Side-chain replacements in a nanobody against Reinekea glutaredoxin

The target was a glutaredoxin from Reinekea, and the binder was a nanobody of 125 residues. Every structure and outcome described here was predicted by computation, and none was measured in an experiment.

Target sequence: MRPILSENLAHPAIQAKLGGDQSLLNEVRQAIGRHAVVVVGMKQNPVVKSSRKLLDEQQVEHLYLEYGSYMSKWRERLAIKMWTGFETFPQIFIGGALIGGYTDLKALVAAGELKALLAAGSV

Starting design: EVQLVESGGGLVQPGGSLTLSCAASGFTISNAYLAWYRQAPGKKRELVAGINIVEVAKYMDSVKGRFTISRDNAKNSVYLQMNSLRAEDTAVYYCATSTWLFGKRLGPGEGGLLWGQGTLVTVSS

Backbone model:
Amino acid sequence: MRPILSENLAHPAIQAKLGGDQSLLNEVRQAIGRHAVVVVGMKQNPVVKSSRKLLDEQQVEHLYLEYGSYMSKWRERLAIKMWTGFETFPQIFIGGALIGGYTDLKALVAAGELKALLAAGSV
Amino acid sequence: EVQLVESGGGLVQPGGSLTLSCAASGFTISNAYLAWYRQAPGKKRELVAGINIVEVAKYMDSVKGRFTISRDNAKNSVYLQMNSLRAEDTAVYYCATSTWLFGKRLGPGEGGLLWGQGTLVTVSS
């Protein structure tokens, strides 16, 4: 279990700063609630492009959410990372669960278990 | 070792209530899909309720309004509050989660889900 500082251990004066710029979180949460596969990424990221290509090769439809580029919206992307605890983009959600990034998707596909995961976990 | 351990099952009269708990160990549930399934003798396992990482819950029709699934990420646990129990709710109840998280298989799974050992609920006069 990853350690998370309890909010009661943060001084009230700084509690509004915790979690960063969360302006995009509602859209991401709604997408995960509505779609079996969601890819959260950014412009000019070849790993995001590779992830989407792999899903297309598997004939798996997905919603793609693109937030900024290398120099824009980094605070908003950081808040997404703080929320999920996953440190990089893309962040890939399948069946209502975070499976990880591109290397994690590749492992899932190579194991032949993507279809079973899609069937099991959709809400 | 990844485990799901159910508790709270037992014998209850019709109209009664039970709360089932499922404690997860070996992984953090905050990014996982969680569900309760049940299996009556001689029947297939059926989904009772599921809850995703954004707390959107779904229920089978026969339990809507009577059962509530919830998650407590701080306690790494998922719950099923069962009210207005009926004889037809008699079954072994199983906690389940996705078999994959962060590129890793969490354990031996079936149908894309990792299963607990189950807890028996008997609703009888």
């Amino acid at each position: 279990m990853r350690p998370i500082l309890s909010e009661n251990l943060a001084h009230p004066a700084i509690q509004a700063k915790l979690g960063g710029d969360q302006s995009l979180l509602n859209e991401v949460r709604q997408a995960i609630g509505r779609h079996a596969v969601v890819v959260v990424g950014m412009k000019q990221n070849p790993v995001v492009k590779s992830s989407r290509k792999l899903l297309d090769e598997q004939q798996v439809e997905h919603l793609y959410l693109e937030y900024g580029s290398y120099m824009s919206k980094w605070r908003e992307r950081l808040a997404i990372k703080m929320w999920t605890g996953f440190e990089t983009f893309p962040q890939i959600f399948i069946g209502g669960a975070l499976i990880g990034g591109y290397t994690d998707l590749k492992a899932l596909v190579a194991a032949g278990e993507l279809k079973a995961l899609l069937a099991a976990g959709s809400v | 070792e990844v485990q799901l351990v159910e508790s709270g099952g037992g014998l209850v009269q019709p109209g009664g209530s039970l709360t089932l708990s499922c404690a997860a160990s070996g992984f953090t549930i905050s990014n996982a899909y969680l569900a309760w399934y049940r299996q009556a003798p001689g029947k297939k396992r059926e989904l009772v309720a599921g809850i995703n990482i954004v707390e959107v819950a779904k229920y089978m029709d026969s339990v809507k309004g009577r059962f509530t699934i919830s998650r407590d990420n701080a306690k790494n646990s998922v719950y099923l509050q069962m009210n207005s129990l009926r004889a037809e709710d008699t079954a072994v109840y199983y906690c389940a989660t996705s078999t994959w998280l962060f590129g890793k298989r969490l354990g031996p799974g079936e149908g894309g889900l990792l299963w607990g050992q189950g807890t028996l609920v008997t609703v009888s006069s």

Residues are numbered sequentially along each chain, not by an antibody numbering scheme.

The starting design used all three of its binding loops, the CDRs. In CDR1, N31 hydrogen-bonded to the backbone of target T84 and L98, while Y33 lay against target G121 and V123. In CDR2, I53 and V54 covered a largely hydrophobic patch formed by target R29, I32, W83, F93 and G96. In CDR3, W100 rested against target A107, L108, A111 and E113, and F102 against target F86 and L98. The backbones of binder F102 and G103 were hydrogen-bonded to that of target I99. Binder R105 formed a salt bridge with target E113, and binder L113 touched target A120.

Each design below was made from, and compared with, the best one up to that point, called the baseline. The starting design was the first baseline.

1. F102P in CDR3 raised the predicted affinity. The phenylalanine had lain against target F86 and L98, and the proline kept those contacts while also packing against target I99 and G100. The backbone hydrogen bonds from binder positions 102 and 103 to target I99 were both lost. Proline has no backbone NH to donate, but it restricts a loop's motion, so a closer fit and a stiffer loop may have outweighed the loss. This design became the baseline.

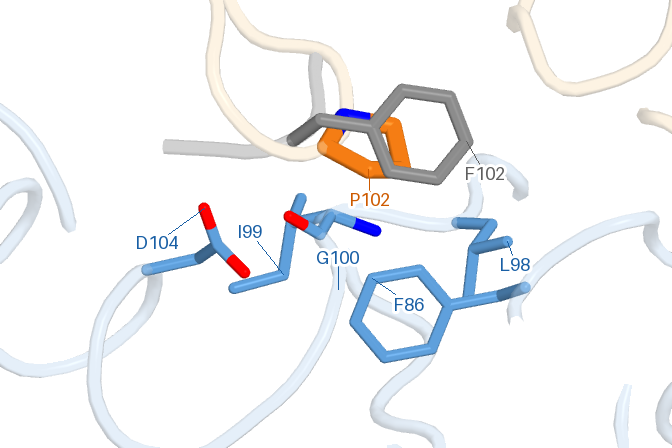
Binder F102P, with the old side chain in gray, the new one in orange, and target F86, L98, I99, G100 and D104 in blue. Here and below, any dashes link polar atoms that lie close in one sampled model; the text counts only contacts that most of the models share.

2. With L113F in CDR3, computed binding went down sharply. Leucine and phenylalanine both sat against target A120, so the contacts did not explain the drop. A rigid aromatic ring may have been harder to accommodate beside this target helix, or within the nanobody itself. The baseline kept L113.

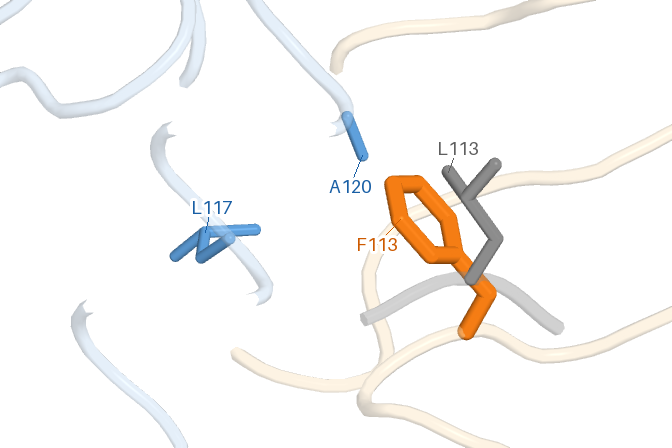
Binder L113F beside target L117 and A120.

3. Predicted affinity was far lower for P102R. The proline had fitted against target F86, L98, I99 and G100, whereas the arginine design could not be placed on the target with confidence. A long, charged side chain was probably a poor match for this mostly nonpolar surface, and it also gave up proline's restraint on the loop. P102 stayed.

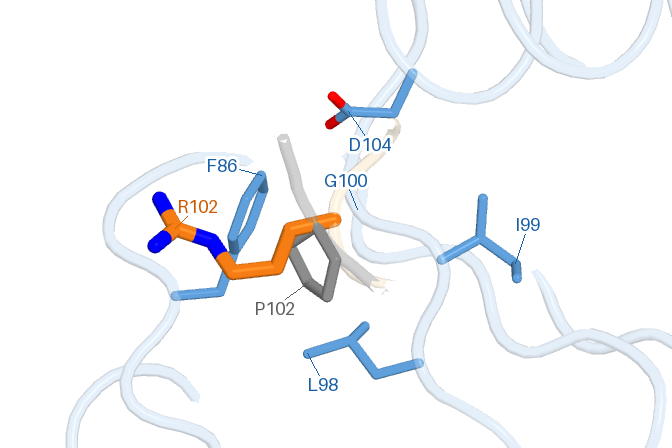
Binder P102R among target F86, L98, I99, G100 and D104.

4. The CDR3 replacement T99S was expected to help. Threonine and serine both only grazed target E113 and L117, and binder W100 lost its packing against target L117, so the contacts offered no clear reason for the gain. Serine keeps the hydroxyl group but lacks threonine's methyl branch, which may have eased crowding in the loop. The baseline now carried T99S/F102P.

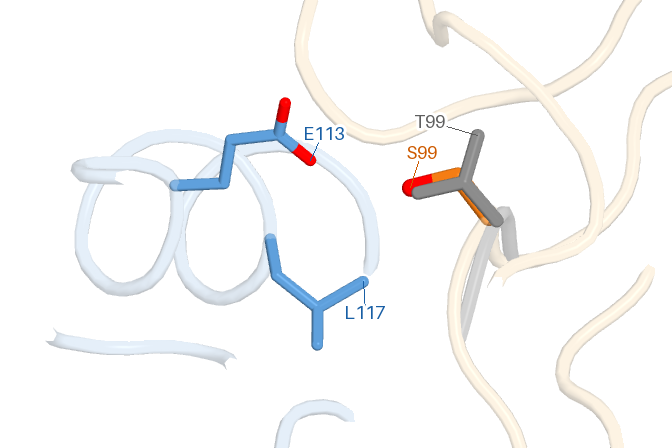
Binder T99S near target E113 and L117.

5. A32L in CDR1 made the predicted affinity fall steeply. The alanine had made only glancing contact with target G96 and A97, and with leucine no reliable model of the complex emerged. Position 32 lay between binder N31 and Y33, both of which contacted the target, so a larger side chain there may have pushed them out of place. The alanine was retained.

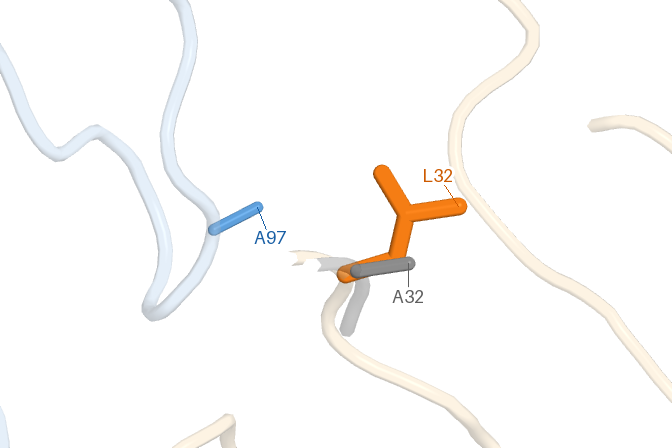
Binder A32L, laid onto the earlier design's pose, with target A97.

6. For the pair L101I/P102F in CDR3, computed binding went down by a wide margin. Isoleucine at 101 brushed target L98 and I99, much as leucine had. Phenylalanine at 102 regained the backbone hydrogen bond with target I99 but lost proline's packing on that residue, and binder W100 lost its hydrogen bond to target E113. The result agreed with the preference for proline in design 1, although this design alone could not separate the two replacements. Neither was kept.

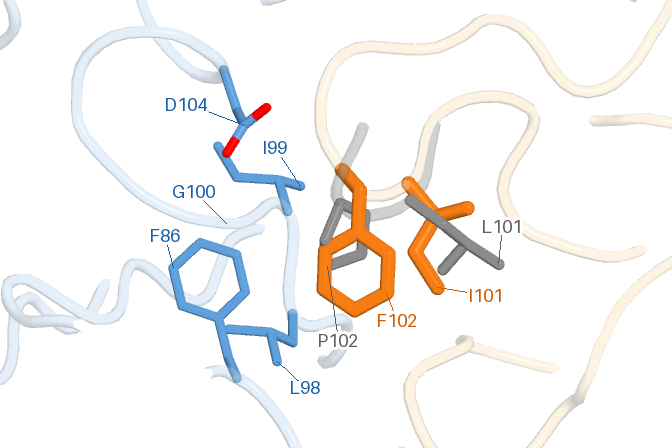
Binder L101I/P102F with target F86, L98, I99, G100 and D104.

7. Y33H/G103S, which changed CDR1 and CDR3 together, was expected to hurt badly. In the baseline, binder Y33 lay against target A120 and G121, and the backbone of binder G103 hydrogen-bonded to target D104. The new design had no dependable bound position. Histidine offers a smaller, more polar ring than tyrosine, and serine cannot easily adopt some backbone shapes open to glycine. Either change could have been responsible, and both were dropped.

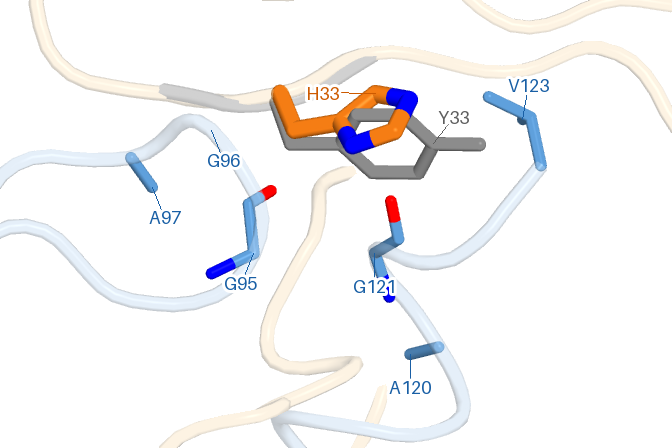
Binder Y33H, laid onto the earlier design's pose, with target G95, G96, A97, A120, G121 and V123.

8. A32V gave a much lower predicted affinity. Where alanine had just reached target G96 and A97, valine left the nanobody's placement uncertain, as leucine had. Valine is only modestly larger than alanine, so the two results together suggested very little spare room at this CDR1 position. A residue can be tightly constrained even when it hardly meets the target. A32 remained in the baseline.

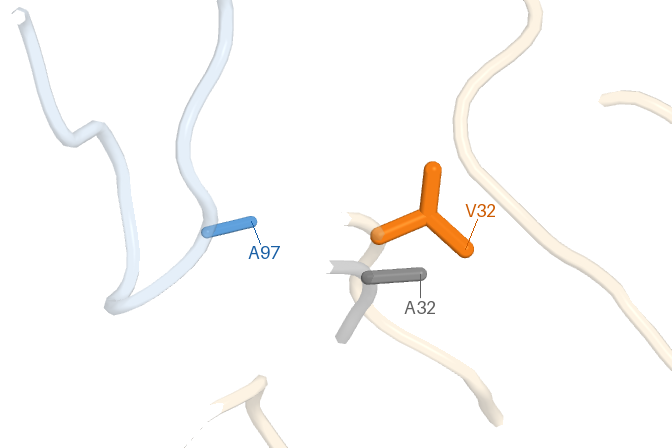
Binder A32V next to target A97.

9. L101I on its own left computed binding about the same. Both isomers made only light contact with target L98 and I99, so moving the side chain's branch changed little at the interface. This also pointed to P102F as the likely cause of the drop in design 6, which had been made from the same baseline. The baseline kept L101.

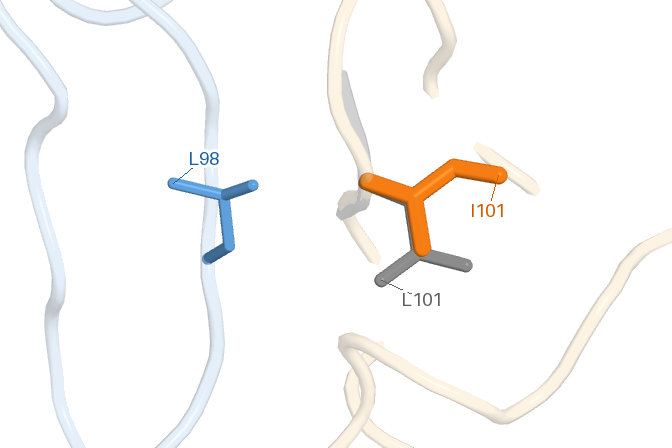
Binder L101I next to target L98.

10. Predicted affinity fell a long way with L101I/L113I. In the baseline, binder L101 skimmed target L98 and I99 and binder L113 rested on target A120, but the double replacement yielded no trustworthy complex. Because L101I alone had been neutral, L113I was the likelier cause, though it was not tried by itself. Taken with L113F, this suggested that the position needed leucine's particular shape as well as its hydrophobicity. The baseline was unchanged.

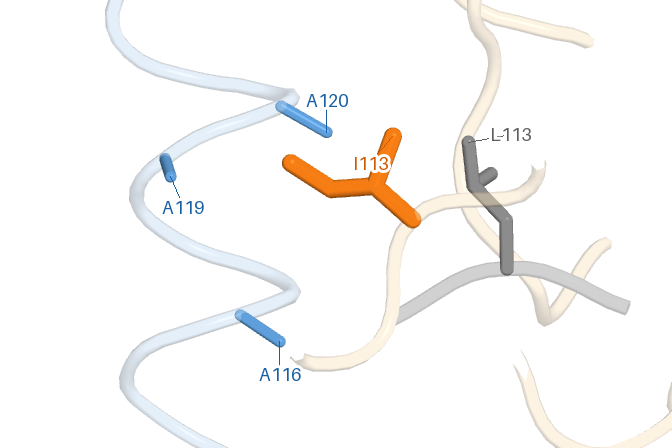
Binder L113I with target A116, A119 and A120.

11. With L101V/G109A, both in CDR3, computed binding went up. Valine touched target L98 and I99 as lightly as leucine had, and position 109 had no lasting contact with the target before or after. Elsewhere, binder R105 now packed against target E113, its salt-bridge partner. Valine and alanine each allow the backbone less freedom than the residues they replaced, so the pair may have steadied the loop. Neither was tried alone, and both passed into the baseline together.

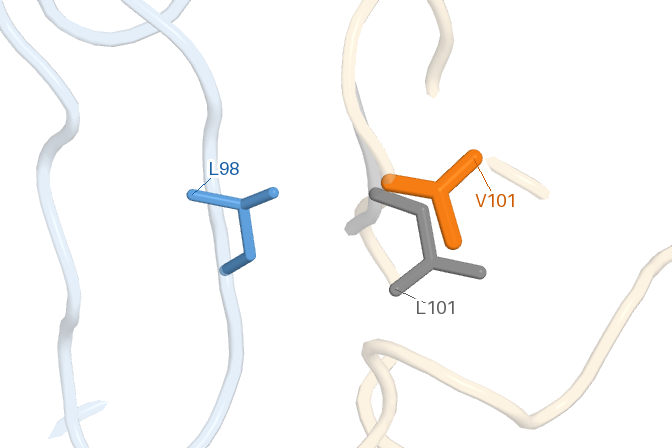
Binder L101V beside target L98.

12. G111F in CDR3 was expected to hurt a great deal. The glycine had been just within reach of target A116 and A120, and the phenylalanine design could not be positioned reliably. A large ring may have collided with this target helix, or the loop may have needed glycine's flexibility at that point. G111 was kept.

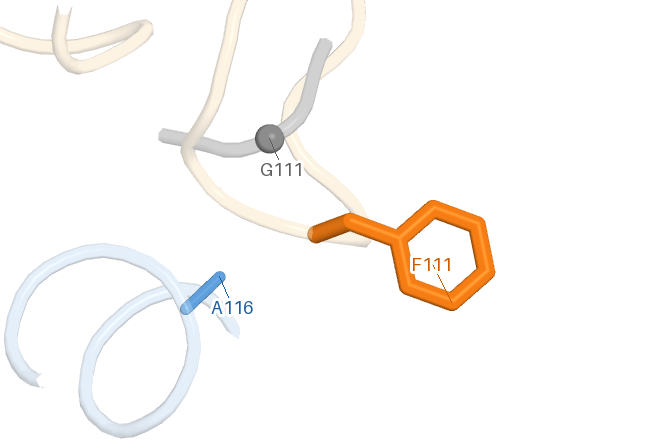
Binder G111F near target A116.

13. Predicted affinity was lower with S99P. The serine had lightly touched target E113 and L117, while the proline reached only L117, and binder Y33 lost its packing against target A120. Proline removes both the hydroxyl and the backbone NH, and it may have bent this part of CDR3 enough to disturb neighbouring CDR1. The rigid ring that suited position 102 did not appear to suit position 99, and the serine stayed.

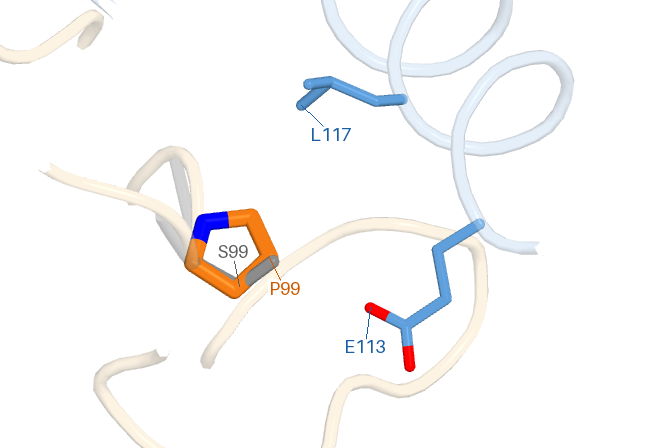
Binder S99P with target E113 and L117.

14. N31S in CDR1 left the predicted affinity essentially unchanged. Serine kept the packing and the backbone hydrogen bond with target L98 but lost asparagine's hydrogen bond to the backbone of target T84. Meanwhile, binder W100 gained packing against target L117. Either the bond to T84 contributed little or the new contact made up for it. The baseline retained N31.

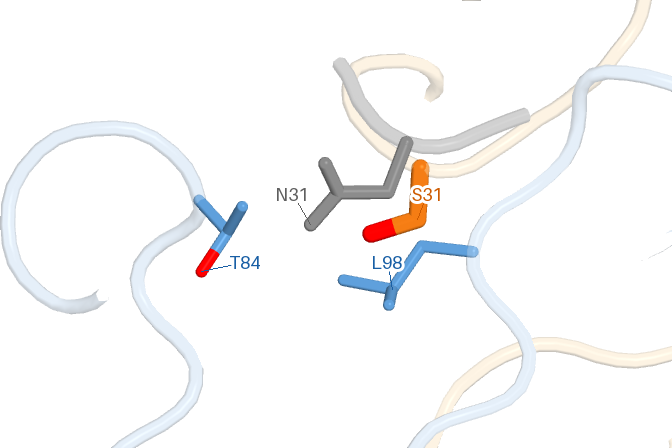
Binder N31S with target T84 and L98.

15. After V101W in CDR3, computed binding went down steeply. Valine had grazed target L98 and I99, but tryptophan, despite its size, made no consistent contact with the target. Binder R105 also lost its packing against target E113. Since leucine, isoleucine and valine had all been accommodated here, the bulky ring may have distorted the loop while adding nothing to the interface. V101 was retained.

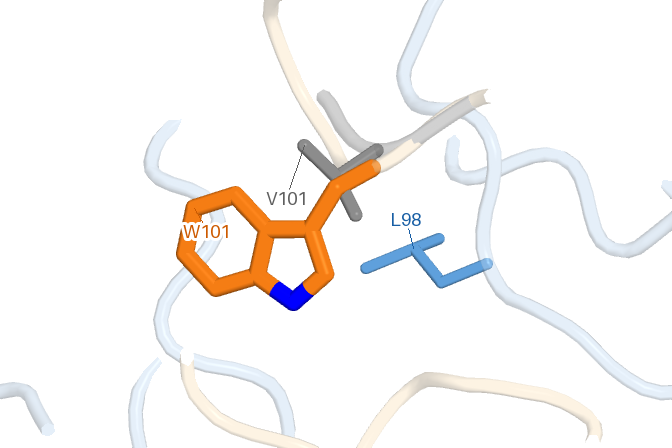
Binder V101W near target L98.

The best design overall was design 11, which carried T99S/L101V/F102P/G109A, all in CDR3. Its predicted affinity was far higher than that of the starting design, and its interface was modelled with confidence.

Final design: EVQLVESGGGLVQPGGSLTLSCAASGFTISNAYLAWYRQAPGKKRELVAGINIVEVAKYMDSVKGRFTISRDNAKNSVYLQMNSLRAEDTAVYYCATSSWVPGKRLGPAEGGLLWGQGTLVTVSS

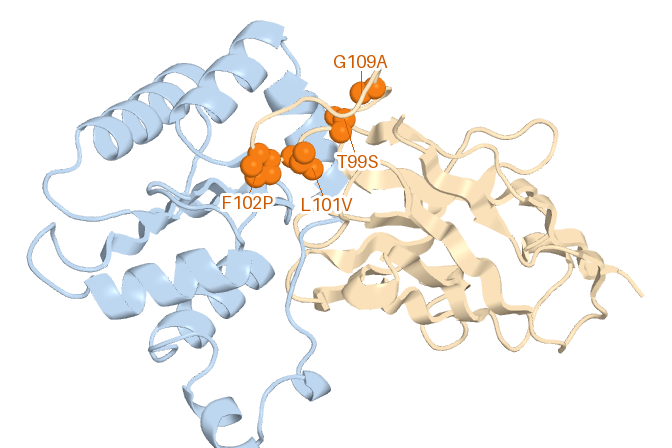
The whole final complex, with the target in pale blue, the binder in pale orange, and the side chains of T99S/L101V/F102P/G109A as orange spheres.

On this target, the predictions favored a binder that covered the stretch from target G96 to G100 and the helices around it, mostly with nonpolar side chains. Binder I53 and V54 occupied the patch around target I32, W83 and F93, while binder N31 and I53 made backbone hydrogen bonds with target L98 and G96. Binder W100 supplied a large aromatic surface against target A107, L108 and A111, and joined the positively charged R105 in holding target E113. Binder Y33 and L113 met the target around A120. I53, V54, W100 and R105 were never replaced, so their importance was inferred from the modelled contacts alone.

Within CDR3, the predictions favored compact residues: proline over phenylalanine or arginine at 102, serine over threonine or proline at 99, and valine at 101 together with alanine at 109. They preferred leucine at binder position 113 and accepted either asparagine or serine at 31. They disfavored enlarging binder A32, putting a bulky aromatic ring at 101 or 111, and making the Y33H/G103S pair. Positions 32, 101 and 111 scarcely touched the target, yet added bulk at each sharply lowered the predicted affinity, so light contact was a poor sign of room for a larger side chain.